This section follows a three-helix minibinder of 88 residues as it is modified against the endoribonuclease YbeY from Candidatus Kinetoplastibacterium, a member of a conserved bacterial enzyme family involved in RNA processing.

Target, YbeY: MRKANLNPTAKLSLSIQYATQNCEIPRWKIRKWVRKSIESTTNFISKEIKSIIITVRLVEEEEGRLLNKSFRNKDYATNVLTFEYGITENLLTADLVLCLPIIYKEAEEQNKNRFEHAAHIVIHGVLHALGFDHKEHLEALEMESIEISILENLKIKNPYEQ
Starting binder: QKSYSELVFEALEKLPDSEPAKSFFSLEKEFDAKSDRYDELSLKASSSSGEEKEEIKKEMAEIDADLMIIDESIDAISEELVKMLEAQ

Here is the predicted structure of the unmutated complex.
Amino acid sequence: MRKANLNPTAKLSLSIQYATQNCEIPRWKIRKWVRKSIESTTNFISKEIKSIIITVRLVEEEEGRLLNKSFRNKDYATNVLTFEYGITENLLTADLVLCLPIIYKEAEEQNKNRFEHAAHIVIHGVLHALGFDHKEHLEALEMESIEISILENLKIKNPYEQ
Amino acid sequence: QKSYSELVFEALEKLPDSEPAKSFFSLEKEFDAKSDRYDELSLKASSSSGEEKEEIKKEMAEIDADLMIIDESIDAISEELVKMLEAQ
């Protein structure tokens, strides 16, 4: 169900850092994807959260690998890493690290548009930052349903259809 | 030490009535409105053909350019806000 005239969306402070020279994605699209994810989840996040601070860092494979190794003890680059730094009563803070070479490689391998796949990965990362989880089956279905809804509003086909 | 995003947030919280903060919020509202219009046009274009589709695509290109400028302006205002905060 599409929400209408619900509670105001939490205020976003977004920083986008480029640790790569090879980014074809317009910066405004990353901002759009983050803002749409927050807007679409207003009913699912605590009404006490009035502000959200997100930094999105776009990295090459080496930095992605080092970060994944340091923080998850996995010696390979992954498409997105989400770092949750804590929640005060009014403020949520998180970082997303996007490894563009991995995202682009995945898009090619899955025969997906690069921008559409990146959108899904950013949305996925933002949902994690907002406290959504997919460790259990029911949680995974709920998270996927929200991702599909956000992507539909962006006119992107459901990535879970096979 | 505080991240850049944390400094922007602090500036918005402490200086909400400053001209840069008002501009920041105004730009965010404009960004959302134009982003929504872009999506509306994208849907309309998918069900259109010929000359109508070309006109829709032209408007989408104009909005794309506007969104690039707005995004850059939000970033520039964010830098101004951090400088204002540091001057406190």

The site on the target has two characters. One part is strongly basic: Arg27, Lys29, Arg31, Lys32, Arg35 and Lys36 lie on helices, with Trp28 exposed among them and Lys155 in a nearby loop. The other part is formed by strands and is milder, with Ser13, Ser15, Ser51, Ile53, Thr55 and Leu91, and with Lys11 close by.

The starting binder meets the strands with its first helix, where Ser5 hydrogen-bonds to Ser13, Ser15 and Thr55, Glu6 rests against Ile53, and Phe9 covers Ser51, Ile53 and Leu91. Its second and third helices face the basic part. There Asp32, Asp36, Asp39, Asp71 and Asp75 form salt bridges with arginines and lysines, while Phe31, Tyr38, Asp64 and Leu67 gather around Trp28. Every structure and every change in binding described here is computed; none has been measured.

The first step combines two mutations, D32S on the second helix and L67A on the third. In the starting design Asp32 forms a salt bridge with the target's Arg35, and Leu67 packs against Trp28. Together, D32S and L67A seem to diminish the predicted affinity by a large margin, and the starting design remains the running best. Ser32 makes only slight contact with Arg35 and Glu39 of the target, while Ala67 still reaches Trp28. The loss of a negative charge facing an arginine is a plausible cause, though the smaller side chain at position 67 may share in it.

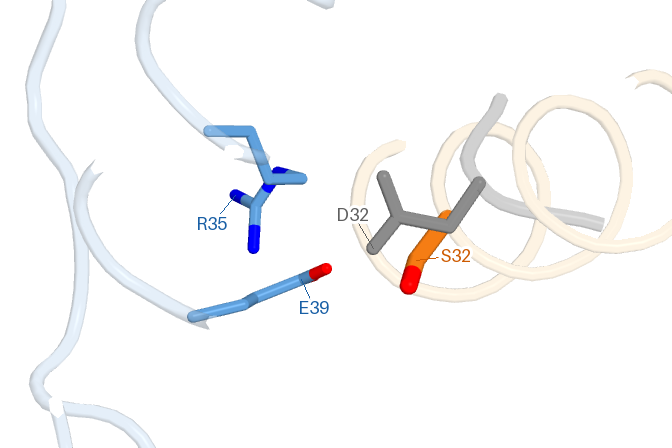
Close-up of D32S with the target's Arg35 and Glu39; the old side chain is gray, the new one orange and the target's residues blue. The close-ups each come from a single predicted structure, whose polar contacts are dashed; the text counts only contacts that most of the models share.

The next step is a single mutation on the third helix, D64V. Asp64 hydrogen-bonds to the target's Trp28 and also packs against it. Per the model, binding after D64V, relative to the running best, moves downward, and the mutation is dropped. Val64 keeps the packing on Trp28 but not the hydrogen bond, which a hydrocarbon side chain cannot make, and this is the likely reason. Nearby, the binder's Tyr38 also loses its contact with Trp28, and Asp39 gains a salt bridge with Lys36.

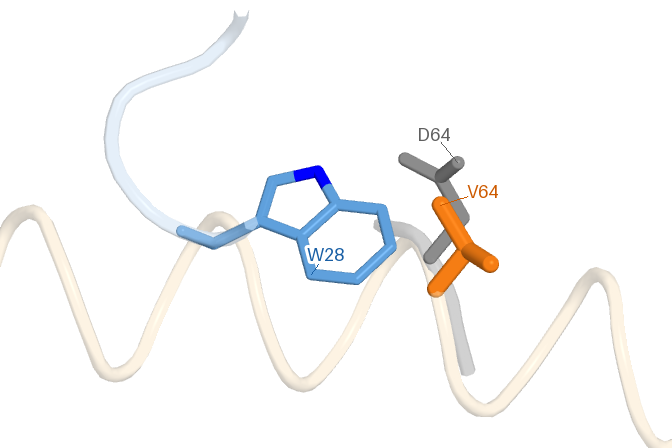
Close-up of D64V beside the target's Trp28.

On the first helix, E6D shortens an acidic side chain by one carbon and keeps its charge. Glu6 packs against the target's Ile53. Here E6D lowers predicted binding, and by a large amount, so Glu6 stays. The model does not settle on a reliable placement for the variant, so no new contacts can be described. Since the charge is unchanged, the shorter reach of aspartate is the likelier difference.

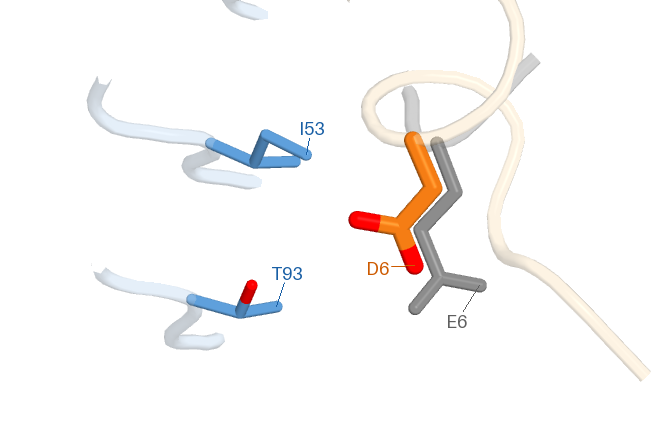
Close-up of E6D, laid onto the earlier design's pose, with the target's Ile53 and Thr93.

L43G strips the side chain from a position near the end of the second helix, where Leu43 packs against the target's Lys155. Computed L43G vs. the running best; outcome predicted positive for binding. The variant becomes the new running best. Gly43 keeps only a faint contact with Lys155. The contacts do not explain a gain, and glycine usually loosens a helix; perhaps a greasy leucine is simply a poor partner for a charged lysine.

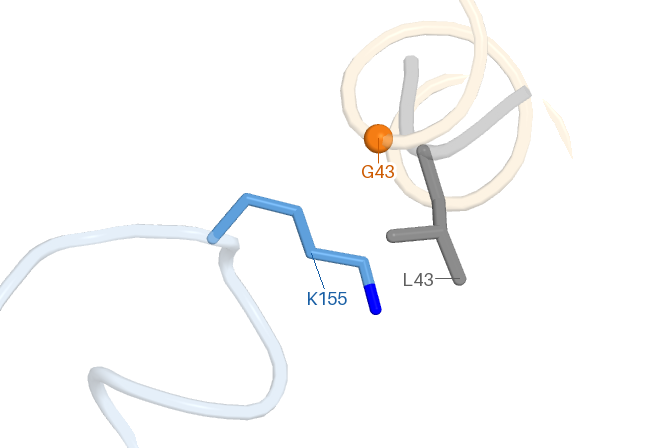
Close-up of L43G beside the target's Lys155.

Two mutations follow on that background, F9Y on the first helix and M68D on the third. Phe9 covers Ser51, Ile53 and Leu91 of the target, and Met68 lies at the margin of Trp28. The model suggests that F9Y with M68D leaves affinity for the target much lower than before, and neither is kept. Tyr9 holds all three of its predecessor's contacts, while Asp68 sits loosely near Pro26 and Trp28. Suspicion therefore falls on the charge placed beside an aromatic ring, but the pair does not isolate it.

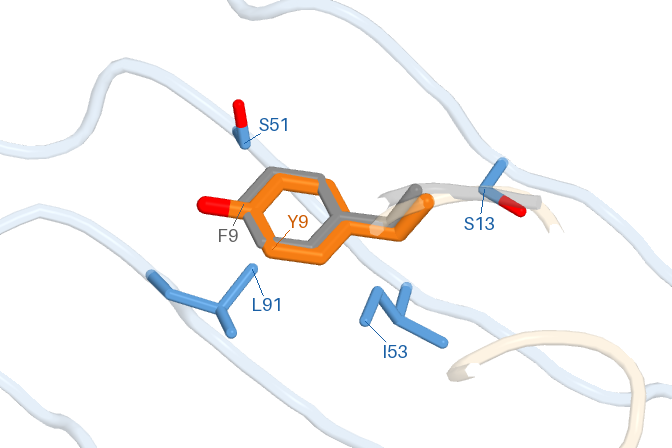
Close-up of F9Y with the target's Ser13, Ser51, Ile53 and Leu91.

The next pair is S5N and Y38R. Ser5 makes a hydrogen bond from its backbone to the target's Ser13 and another to Thr55; Tyr38, on the second helix, packs against Trp28. S5N and Y38R together seem to diminish predicted affinity strongly, and the running best is unchanged. Asn5 is well connected, with hydrogen bonds to Ser13 and Ile54 and packing along the strand from Ser13 to Ser15 and on Ile53. Arg38, by contrast, leaves Trp28 and comes close to the target's Lys32, and Asp64 loses its hydrogen bond to Trp28. Repulsion between two positive charges is a reasonable inference, although S5N cannot be cleared.

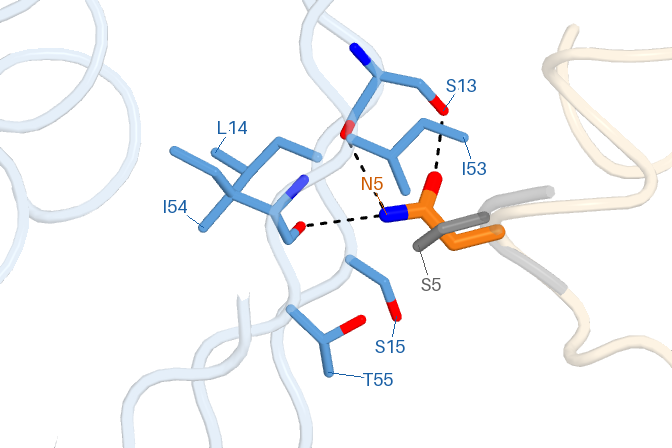
Close-up of S5N with the target's Ser13, Leu14, Ser15, Ile53, Ile54 and Thr55.

Position 6 is then changed again, this time by E6R, which replaces the acid packed against the target's Ile53 with a long basic side chain. Per the model, binding after E6R, relative to the running best, moves neither up nor down, and Glu6 is retained. Arg6 still packs on Ile53. Read beside E6D, this suggests that length matters more here than the sign of the charge.

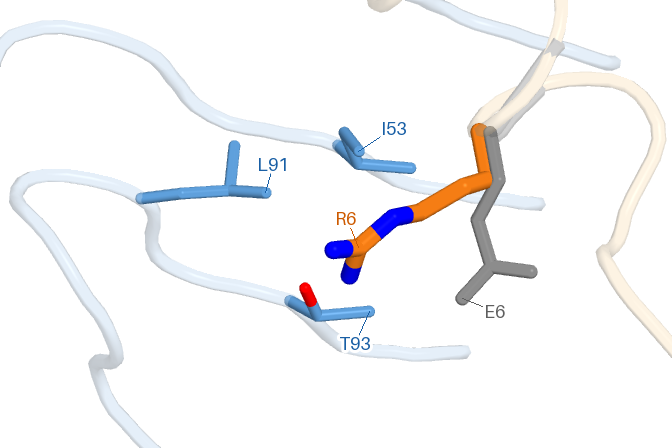
Close-up of E6R with the target's Ile53, Leu91 and Thr93.

Y4F and D32N come next. Tyr4 only grazes the target's Ser15, whereas Asp32 forms the salt bridge with Arg35. Here Y4F with D32N lowers predicted binding by a large margin, and both are set aside. Phe4 keeps the same faint contact with Ser15. Asn32 still hydrogen-bonds to Arg35 and packs against it, but it carries no charge, and the binder's Glu28 and Phe31 lose their packing on Arg35. As with D32S, the missing negative charge is the probable cause, again with a second mutation present.

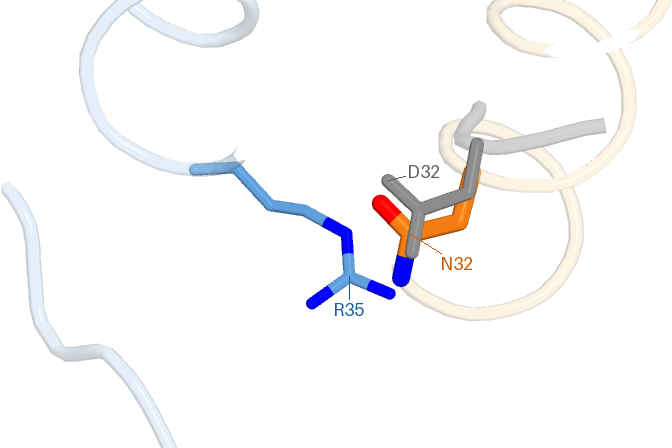
Close-up of D32N beside the target's Arg35.

Two mutations on the first helix are then made together, S5A and F9Y. Ser5 still has its backbone hydrogen bond to the target's Ser13 and the one to Thr55, and Phe9 its packing on Ser51, Ile53 and Leu91. Computed S5A with F9Y vs. the running best; outcome predicted positive for binding. Both are carried forward. Ala5 keeps the backbone hydrogen bond and gives up the one to Thr55, and Tyr9 repeats the packing of Phe9. One possible reason is that the polar edge of tyrosine suits a surface containing serine, but the share of each mutation is unknown.

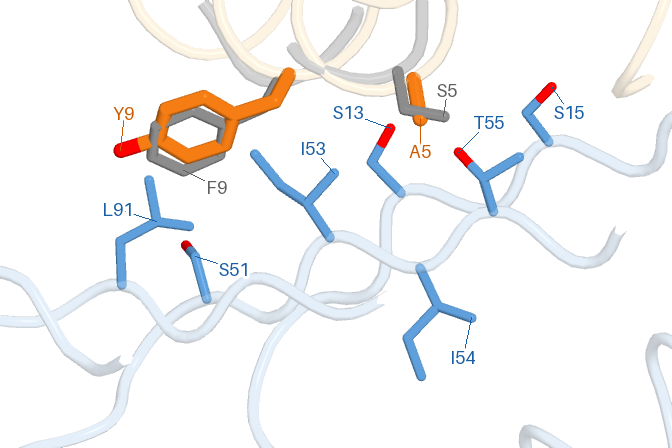
Close-up of S5A and F9Y with the target's Ser13, Ser15, Ser51, Ile53, Ile54, Thr55 and Leu91.

E13L and E28M each replace an acid with a hydrophobic side chain. Glu13 lies loosely near Lys11 and Ser51 of the target, while Glu28 packs on Arg35 and forms a salt bridge with it. The model suggests that E13L with E28M leaves affinity for the target lower than before, and the running best stands. Leu13 has no lasting contact with the target. Met28 still packs on Arg35 but cannot pair with its charge. Removing two acids from beside basic residues may account for the loss; which removal matters is not resolved.

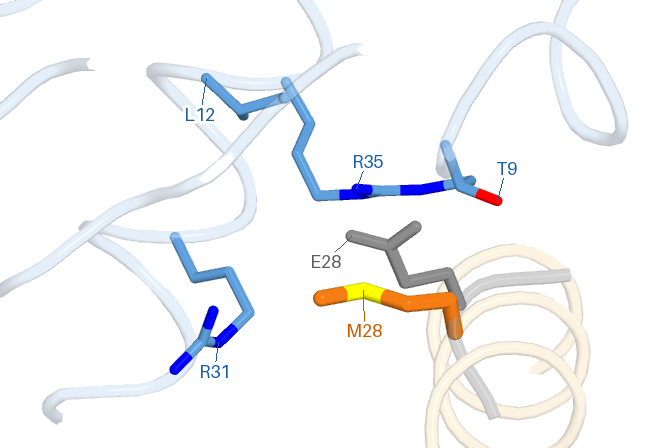
Close-up of E28M with the target's Thr9, Leu12, Arg31 and Arg35.

The next pair is A5F and F31V. Ala5 contributes its backbone hydrogen bond to the target's Ser13, and Phe31 spreads over Trp28, Arg31, Lys32 and Arg35. A5F and F31V together seem to diminish predicted affinity severely, and neither is adopted. The whole binder shifts on the target. Phe5 packs on Ser15 without the hydrogen bond, Val31 makes only light contact with Trp28 and Arg31, and Glu6 and Tyr9 lose much of their packing on the strands. Bulk added at one position and an aromatic ring removed at another could each be responsible.

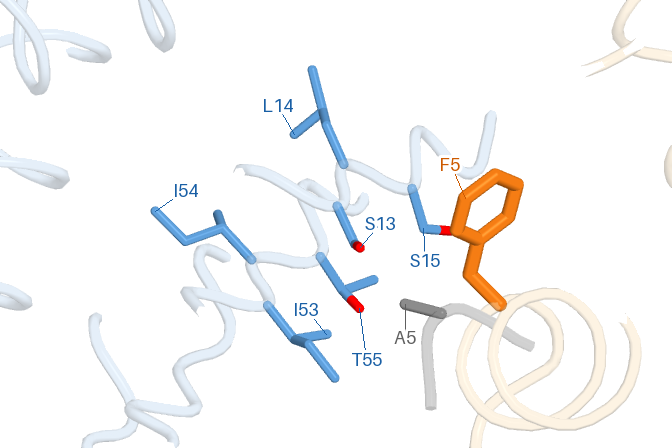
Close-up of A5F with the target's Ser13, Leu14, Ser15, Ile53, Ile54 and Thr55.

F24L and L67F exchange one kind of hydrophobic side chain for another. Phe24 lies at the edge of the target's Leu12, and Leu67 packs on Trp28. Per the model, binding after F24L with L67F, relative to the running best, moves downward by a large amount, so both residues revert. Leu24 loses its slight contact, Phe67 still packs on Trp28, and Glu28 loses its salt bridge with Arg35. A larger ring at position 67 may crowd its surroundings, but the contacts do not establish this.

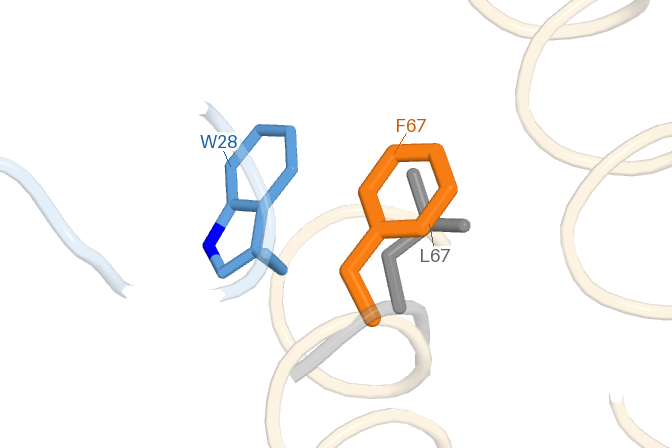
Close-up of L67F beside the target's Trp28.

E28R, made alone, reverses the charge at a position where glutamate packs on the target's Arg35 and forms a salt bridge with it. Here E28R lowers predicted binding, and Glu28 is kept. Arg28 gains a hydrogen bond to the backbone of the target's Leu12 and still packs on Arg35, but it now brings like charge close to that arginine. The repulsion probably outweighs the new hydrogen bond.

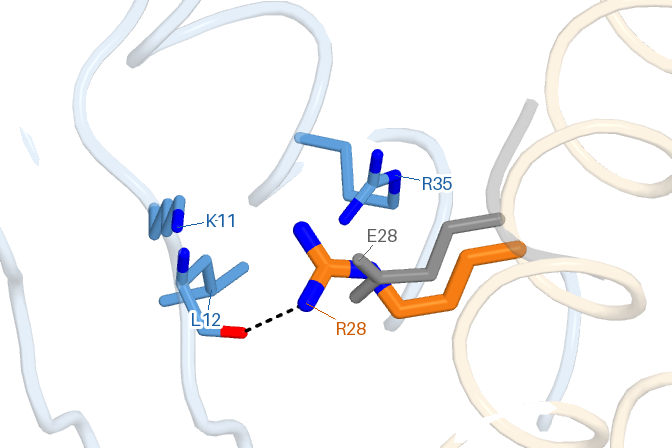
Close-up of E28R with the target's Lys11, Leu12 and Arg35.

F25Y and I63L are mild changes on the second and third helices. Phe25 packs on the target's Lys11, while Ile63 has no steady contact with the target. Computed F25Y with I63L vs. the running best; outcome predicted positive for binding. Both enter the new running best. Tyr25 still packs on Lys11, Leu63 remains without contact, and Asp39 adds packing on Lys32. The hydroxyl of tyrosine may sit more easily near a lysine than a bare ring does, though an effect of I63L within the binder is not excluded.

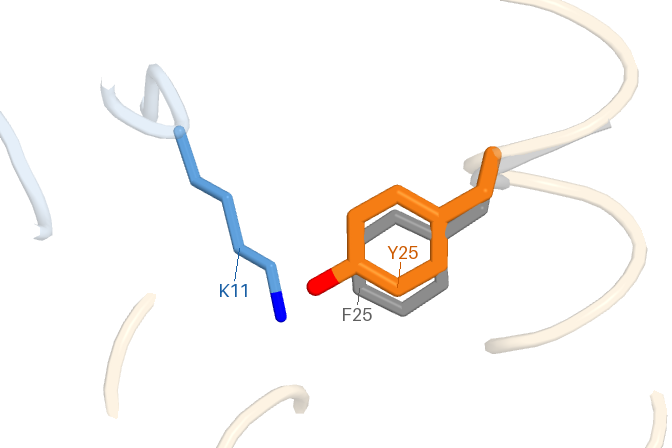
Close-up of F25Y beside the target's Lys11.

S35L and D64N are tried together. Ser35 packs on the target's Lys32, and Asp64 both packs on Trp28 and hydrogen-bonds to it. The model suggests that S35L with D64N leaves affinity for the target far lower than before, and the running best is unchanged. No dependable placement is predicted, so the new contacts are unknown. A greasy side chain set among lysines and the loss of a negative charge are both possible causes.

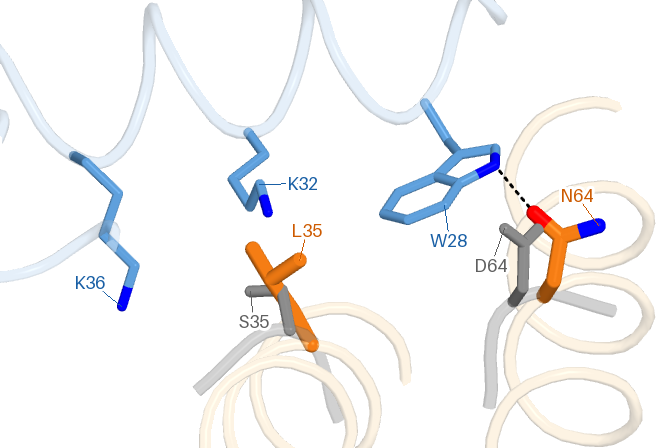
Close-up of S35L and D64N with the target's Trp28, Lys32 and Lys36.

E6R returns, now paired with E28I. Glu6 packs on the target's Ile53, and Glu28 packs on Arg35 with its salt bridge. E6R and E28I together seem to leave predicted affinity intact, and the running best is kept as it is. Arg6 packs on Ile53 and Leu91, and Ile28 packs on Arg35 without a salt bridge. Packing alone may therefore nearly suffice at position 28, unless Arg6 offsets a small loss.

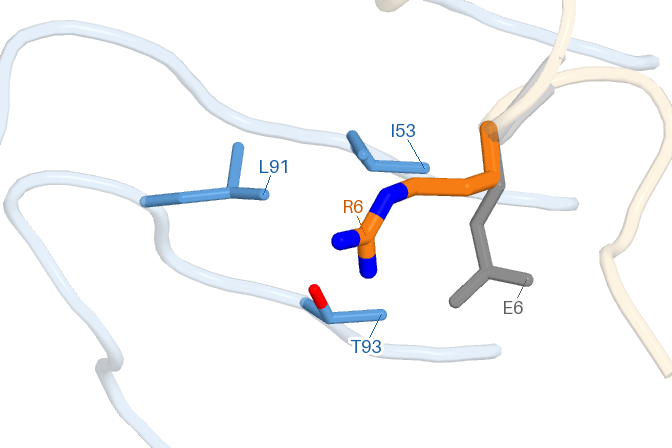
Close-up of E6R with the target's Ile53, Leu91 and Thr93.

The overall best is thus the design carrying S5A, F9Y, F25Y, L43G and I63L, predicted to bind far better than the starting one.

Best design: QKSYAELVYEALEKLPDSEPAKSFYSLEKEFDAKSDRYDELSGKASSSSGEEKEEIKKEMAELDADLMIIDESIDAISEELVKMLEAQ

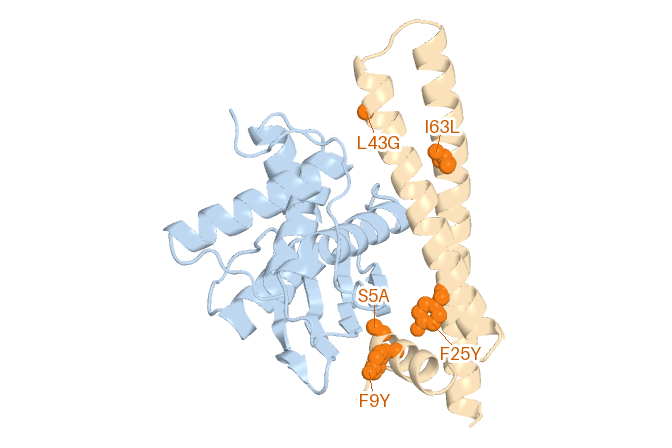
The whole complex of the best design, with the target pale blue, the binder pale orange and the side chains that differ from the start shown as orange spheres.

What the predictions favor on this target is a binder that answers its basic helices with acids and its strands with close, modest packing. Asp32, facing Arg35, appears to need its full negative charge, since both serine and asparagine accompany large losses, though never alone. Asp36, Asp39, Asp71 and Asp75 make similar salt bridges with Arg27, Arg31, Lys32 and Lys36; they are never varied, so their value is inferred from contacts only. Position 28 is more lenient: arginine is unfavorable by itself, whereas isoleucine is tolerated alongside E6R.

Around the target's Trp28, position 64 favors a side chain that can hydrogen-bond as well as pack, as the loss with valine alone indicates. Leu67 and the aromatic residues Phe31 and Tyr38 look worth keeping, but each is tested only in company. On the strands, position 5 seems to want a small residue with its backbone hydrogen bond to Ser13 intact, position 6 a side chain long enough to lie on Ile53, and position 9 an aromatic ring, with tyrosine accepted. Tyrosine also serves at position 25, over Lys11, and position 43 needs no side chain at all. The things to avoid are positive charge facing the arginines and lysines, shortening at position 6, and, more tentatively, bulk at position 5 and hydrophobic side chains set among the lysines.